# A nanobody against a chagasin-domain protein

A glutamate on one of the target's strands faces the CDR2 loop of the starting nanobody, whose backbone makes hydrogen bonds to it. Nearby, CDR3 runs along another strand and an acidic loop. The target is the proteinase inhibitor I42 chagasin domain-containing protein of Peteryoungia ipomoeae, possibly a single domain of it.

Target sequence: MPLEPEGNFLKTVLVTDADDETLITADLGDVLLVELEENPTTGYRWELTEKGDLPLVTSGFTPPADTAPGAGGLRRFSFDADTAVEHRLIFRLQRAWERPDQFIKSFKVIVRVRDN

Starting nanobody: QVQLVETGGGLVQAGGSLRLSCAASGRTISTLNMAWFRQAPGTEREFVALILPGGVTTYADSVKGRFVISRDNDKNMAYLQMNSLKSEDTAIYYCGAADSNRRIIISDADGYDYWGQGTQVTVSS

Computed backbone of the complex, before any changes:
Amino acid sequence: MPLEPEGNFLKTVLVTDADDETLITADLGDVLLVELEENPTTGYRWELTEKGDLPLVTSGFTPPADTAPGAGGLRRFSFDADTAVEHRLIFRLQRAWERPDQFIKSFKVIVRVRDN
Amino acid sequence: QVQLVETGGGLVQAGGSLRLSCAASGRTISTLNMAWFRQAPGTEREFVALILPGGVTTYADSVKGRFVISRDNDKNMAYLQMNSLKSEDTAIYYCGAADSNRRIIISDADGYDYWGQGTQVTVSS
């Protein structure tokens, strides 16, 4: 396994519920990790409804470390910042069996990927 | 360091249109996030519109569908086309710019590094 050169460091850009309606700048080659609070026992799921040209690499749910009744966890979405362009990301908290316009919450960010 | 100068303000009847211009000097705007904010007497600066270098835009809900932000990187200009103007649109309009790698709250004036001196828009009934 080749060693990475010193100072050539890929980073993860963490995006959380607190980043709603923000502009986030990432560098080409970064990983964008979006973590949104979700309680799946309610039937509501965060769904990615717009991503521009950012490739979604993985998504999944991480339950809380503590299994208290009614406790939520984190829905995670991982993207590769592999194109130096601008992307709008939109997520909606909705139930799969309801119409998409019946979502109860939205999360929106604009991501600018720079080629440094 | 960039200097921003707004022009195009004035008096216009409700329902009318007006186009604001923001001329930049000192550096190119090609890498800058360009925005318009406005301020009515006795209020804080209010976000109006943002356009990124690649042309992605976002608007305040109060102006969505009536205002169009644009940019011309070759001329080092940003613009705000204001249509269907209402008396509530009366304000001083400021051109702003940001060139930061930090995350910014789009509607928060503190996220922008450079400002013009503003141009007055007055909408009469």

All structures and binding effects here are computed, not measured. Numbering is sequential along each chain rather than by an antibody scheme. Each candidate carries mutations in the binder and is compared with the working design, the best so far.

## Gly55 to Gln

Glutamine in place of Gly55, in CDR2, is expected to reduce affinity. The glycine backbone hydrogen-bonds to target Glu86, whereas glutamine hardly reaches it. Binder Val56 also loses its bond to Glu86, and CDR3 loses bonds to target Arg114 and Leu14. Glycine may permit a loop shape that larger residues resist.

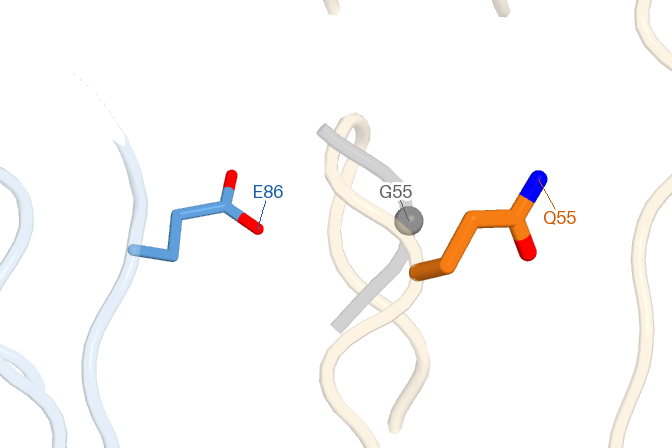
Glutamine in place of Gly55 near Glu86, with the old side chain gray, the new one orange and target residues blue. Dashes in these pictures mark polar contacts in a single prediction; the text follows the consensus of the predictions, so the two can differ.

## Pro53 to Asn

With asparagine in place of Pro53, the modelled interaction gets far weaker. Proline rests against target Arg112, and its ring may also brace CDR2. The candidate has no reliable pose, so its contacts cannot confirm either explanation.

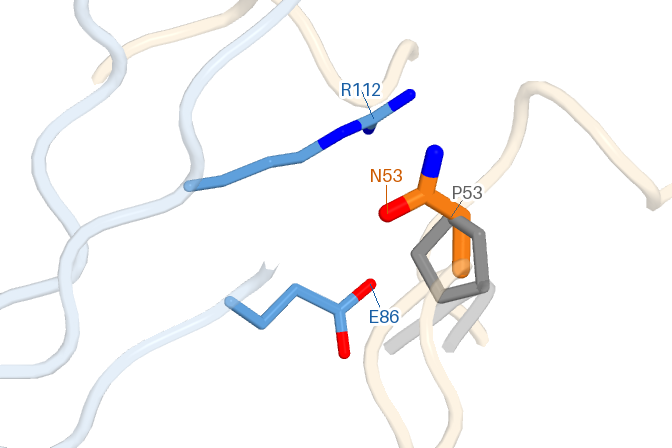
Asparagine in place of Pro53, overlaid on the earlier pose beside target Glu86 and Arg112.

## Asn33 to His

Histidine in place of Asn33, in CDR1, is predicted to diminish binding greatly. Asparagine touches target Leu23 and hydrogen-bonds to Arg112. A bulkier ring may fit poorly there, though no dependable pose emerges to show it. The starting sequence remains the working design.

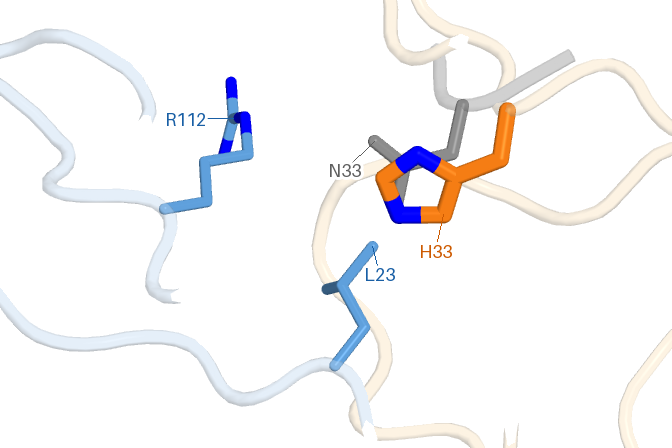
Histidine in place of Asn33, with target Leu23 and Arg112.

## Asn101 to Asp, Ile105 to Gln

Aspartate in place of Asn101 and glutamine in place of Ile105, both in CDR3, are expected to enhance affinity. Residue 101 trades a hydrogen bond to target Arg114 for packing against it, and brings a negative charge to a basic patch. Gln105 settles against target Thr22, which isoleucine only grazed, and its polar side chain plausibly suits the nearby acidic loop. Either mutation could be responsible, and both enter the working design.

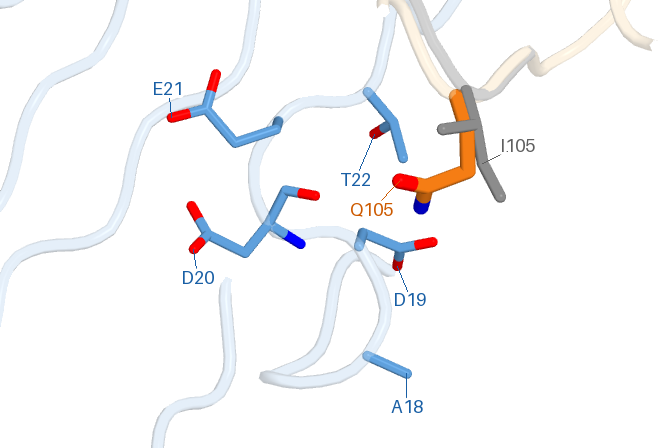
Glutamine in place of Ile105, with target residues Ala18 through Thr22.

## Asn33 to His, Ser100 to Arg

A candidate with histidine in place of Asn33 and arginine in place of Ser100 is predicted to bind worse. His33 lies against target Leu23, which Asn33 only brushes in the working design, while Arg100, like serine, scarcely meets target Thr25. Binder Asp101 gains a salt bridge to target Arg112, but the backbone of binder Thr31 loses its bond to that residue. Adding positive charge near the target's arginines may be costly, although histidine was already unfavorable alone.

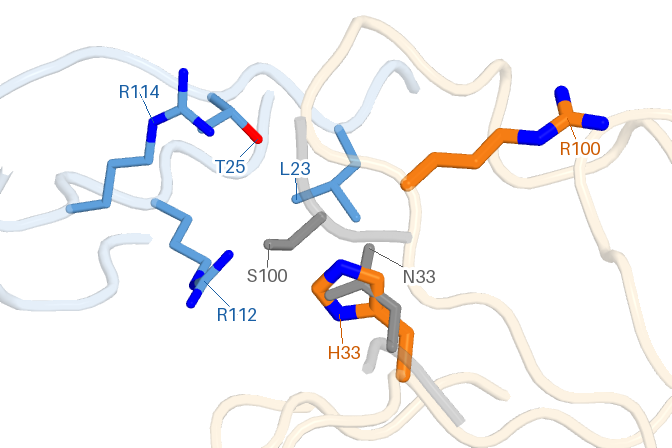
Arginine in place of Ser100 and histidine in place of Asn33, with target Leu23, Thr25, Arg112 and Arg114.

## Gly55 to Glu, Val56 to Arg

Glutamate in place of Gly55, together with arginine in place of Val56, is predicted to be strongly deleterious. Valine packs against target Glu86 and Ile110 and bonds to Glu86 through its backbone. The candidate cannot be placed with confidence, but each new charge might meet a like one, at target Glu86 and Arg88 respectively.

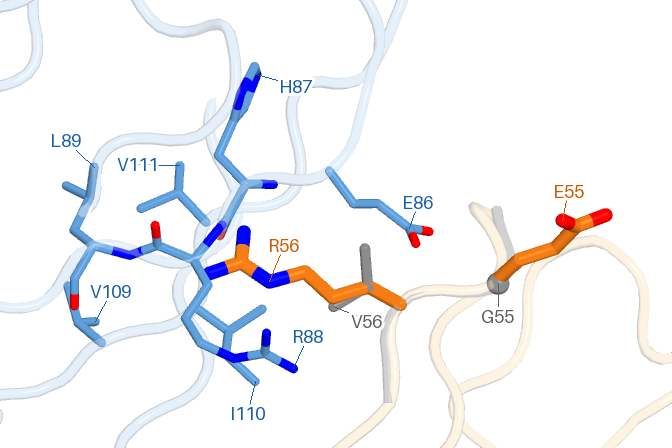
Arginine in place of Val56 and glutamate in place of Gly55, overlaid on the earlier pose with target Glu86 through Leu89 and Val109 through Val111.

## Val56 to Leu

Leucine in place of Val56 is predicted to boost binding. It keeps the backbone bond to target Glu86 and the packing on Glu86 and Ile110, and also reaches His87 and Arg88. The longer hydrophobic side chain appears to cover this strand surface more fully. Leu56 joins the working design.

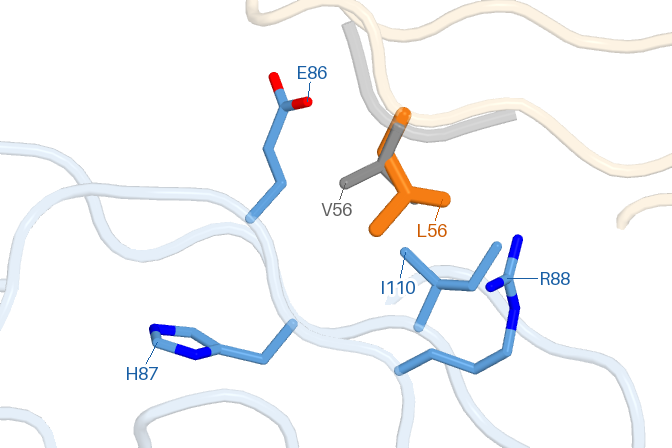
Leucine in place of Val56, with target Glu86, His87, Arg88 and Ile110.

## Leu52 to Glu, Pro53 to Arg, Leu56 to Trp, Ser100 to Glu

With glutamate in place of Leu52, arginine in place of Pro53, tryptophan in place of Leu56 and glutamate in place of Ser100, the candidate is predicted to bind much worse. No trustworthy pose results. Leu52 had packed on target Leu23 and Glu86, and Pro53 on Arg112, so the substitutions could set like charges together at both spots. Tryptophan may also be too large for the leucine's site.

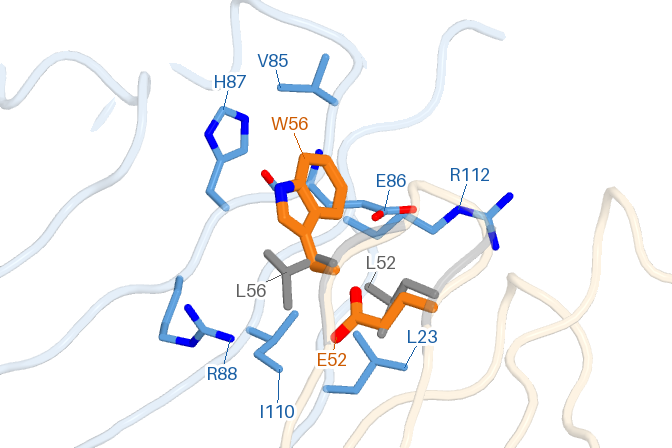
Tryptophan in place of Leu56 and glutamate in place of Leu52, overlaid on the earlier pose with target Leu23, Val85 through Arg88, Ile110 and Arg112.

## Pro53 to Val, Gly54 to His

Valine in place of Pro53 and histidine in place of Gly54 are expected to reduce affinity sharply. Val53 gives up proline's contact with target Arg112 for a backbone bond to Glu86, and His54 keeps glycine's backbone bond while adding another bond and packing there. CDR3 gains polar contacts with target Arg112 and Thr22. However, binder Gly55 loses its bond to Glu86, and binder Arg103 loses its bond to target Leu14 and its packing on Asp19. The gains apparently fail to offset this rearrangement.

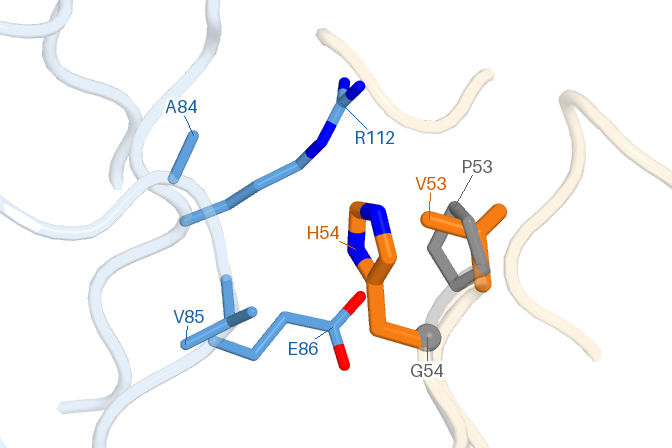
Histidine in place of Gly54 and valine in place of Pro53, with target Ala84, Val85, Glu86 and Arg112.

## Leu52 to Gly, Gly55 to His, Ser100 to Asp, Ile106 to Val

The modelled interaction gets weaker with glycine in place of Leu52, histidine in place of Gly55, aspartate in place of Ser100 and valine in place of Ile106. Residues 52 and 55 now only skim target Glu86. Val106 keeps the backbone pairing with target Glu21 but no longer packs on Glu21 or Ile110, and binder Thr58 also leaves Ile110, bonding to Arg88 instead. Asp100 forms salt bridges with target Arg112 and Arg114, while binder Asp101 loses the one it has to Arg114 in the working design. Lost hydrophobic packing is a plausible cause.

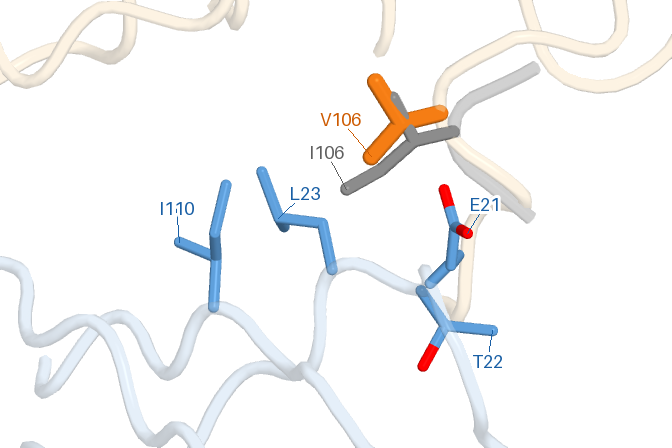
Valine in place of Ile106, with target Glu21, Thr22, Leu23 and Ile110.

## Asn33 to Asp, Leu56 to Ala, Ser100 to Asp, Arg102 to Tyr

Aspartate in place of Asn33, alanine in place of Leu56, aspartate in place of Ser100 and tyrosine in place of Arg102 are predicted to diminish binding severely. Both new aspartates form salt bridges to target Arg112, Asp100 also reaches Arg114, and Tyr102 pairs its backbone with target Thr25. Against that, Ala56 falls short of target His87, Arg88 and Ile110, and binder Pro53 comes off Arg112. The added charge pairs do not seem to make up for the missing packing.

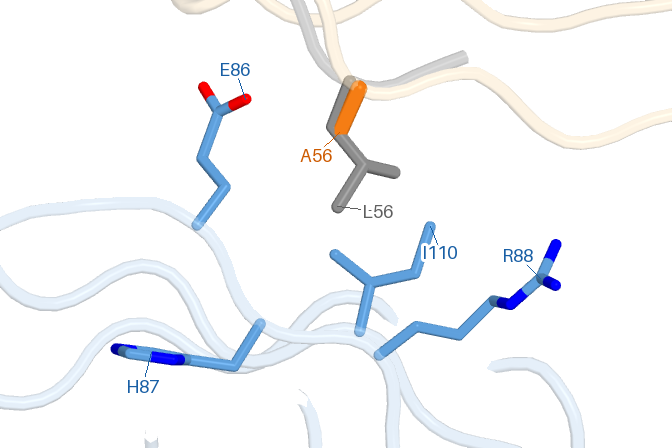
Alanine in place of Leu56, with target Glu86, His87, Arg88 and Ile110.

## Thr57 to Ser, Ser100 to Ala, Gln105 to Lys, Ser107 to Lys

Serine in place of Thr57, alanine in place of Ser100, lysine in place of Gln105 and lysine in place of Ser107 are together predicted to be beneficial. Ser57 preserves the backbone bond to target Arg88, and Ala100 newly packs on Arg112. Lys105 bonds to the backbone of target Ala18, replacing glutamine's contacts with Asp20 and Thr22. Lys107 forms a salt bridge with target Glu21, where serine had no lasting contact.

Binder Asp101 adds a salt bridge to Arg112 and a backbone bond to Thr25, though Pro53 and Arg103 each lose some packing. Lysines should suit the acidic loop, but no single mutation can be credited. All four pass into the working design.

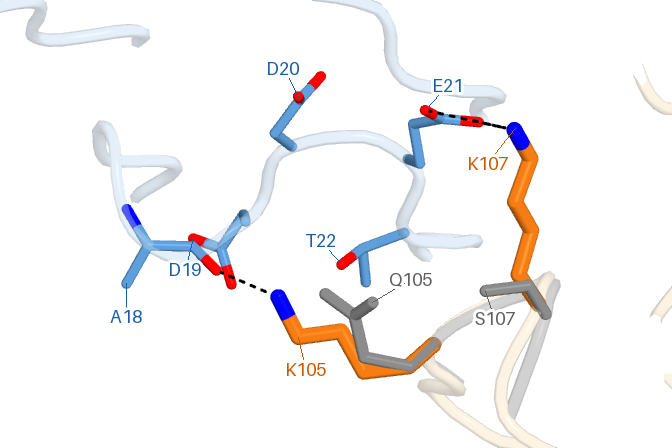
Lysines in place of Gln105 and Ser107, with target residues Ala18 through Thr22.

## Asp110 to Gly

Glycine in place of Asp110, in CDR3, is predicted to be neutral. Neither residue makes a persistent contact with the target, which fits the lack of effect. The working design keeps aspartate.

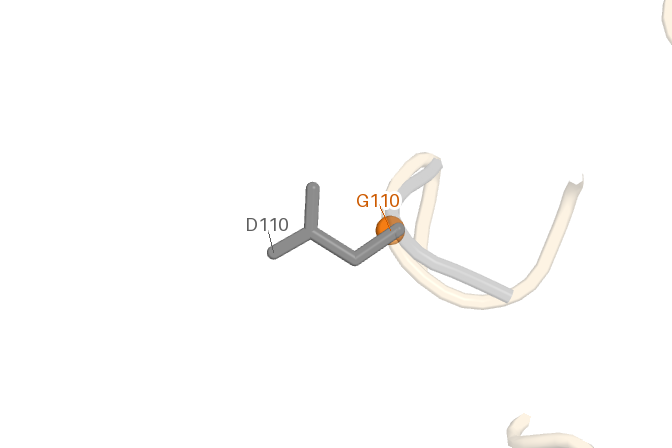
Glycine in place of Asp110, with no target residue close enough to draw.

## Gly54 to Trp, Asp101 to Glu, Arg103 to Tyr, Ile106 to Thr

Given tryptophan in place of Gly54, glutamate in place of Asp101, tyrosine in place of Arg103 and threonine in place of Ile106, the nanobody is predicted to bind worse. It also moves to a different surface. On the target, Trp54 meets Glu47, Leu48 and Phe77, while Tyr103 and Thr106 lie along Leu56 through Gly60. Glu101 pairs with target Arg75 but sits near the like charge of Glu38. The move may reflect the loss of several original anchors, including the salt bridge from Arg103 to target Asp19.

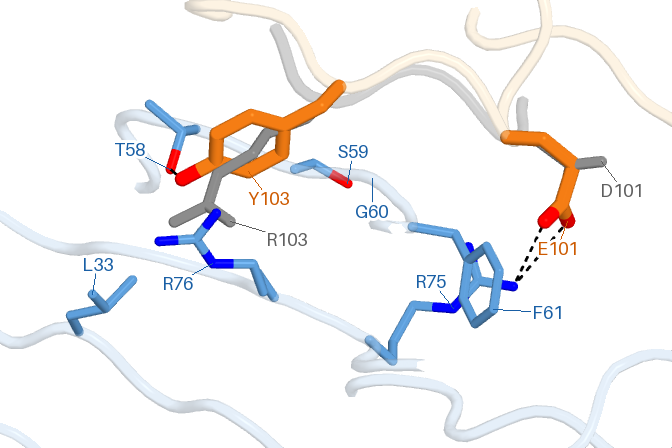
Tyrosine in place of Arg103 and glutamate in place of Asp101, with the old binder overlaid on the new pose near target Leu33, Thr58 through Phe61, Arg75 and Arg76.

## Leu56 to Gly

Glycine in place of Leu56 makes the modelled interaction much weaker. The backbone bond to target Glu86 survives, but packing on Glu86, His87, Arg88 and Ile110 disappears, and binder Gly55 loses its own bond to Glu86. The leucine side chain seems both to cover the strand and to steady the loop.

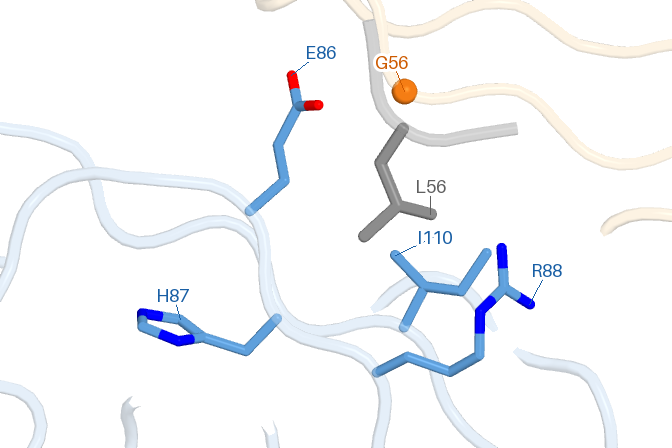
Glycine in place of Leu56, with target Glu86, His87, Arg88 and Ile110.

## The final design and the target's preferences

The best design overall carries Leu56, Ser57, Ala100, Asp101, Lys105 and Lys107. It has a confidently modelled interface and is predicted to bind far better than the starting nanobody.

Final sequence: QVQLVETGGGLVQAGGSLRLSCAASGRTISTLNMAWFRQAPGTEREFVALILPGGLSTYADSVKGRFVISRDNDKNMAYLQMNSLKSEDTAIYYCGAADADRRIKIKDADGYDYWGQGTQVTVSS

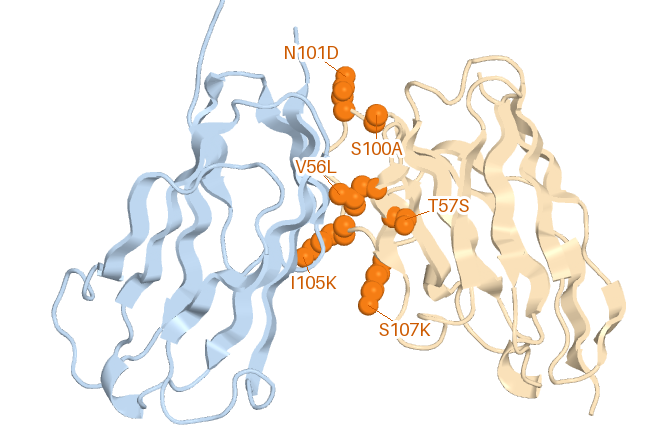
The final complex, with the target pale blue, the binder pale orange and side chains that differ from the start as orange spheres.

In CDR2, the predictions favor leucine at 56, the clearest single gain, covering target Glu86 through Arg88 and Ile110. They favor keeping Leu52, Pro53 and the glycines at 54 and 55, whose backbones bond to Glu86. In CDR1, Asn33 fares better than histidine.

In CDR3, the favored design pairs its backbone with target Glu21 and Leu23 through Ile106 and Ile104, which also supply hydrophobic packing. Its charges complement the target's: Asp101 faces Arg112 and Arg114 beside a small Ala100, while Arg103, Lys105 and Lys107 face the acidic loop. The evidence for these choices comes from contacts and combined mutations, so it is less direct.

The predictions argue against shrinking residue 56, adding bulk or charge to the CDR2 turn, and giving up hydrophobic packing for extra salt bridges.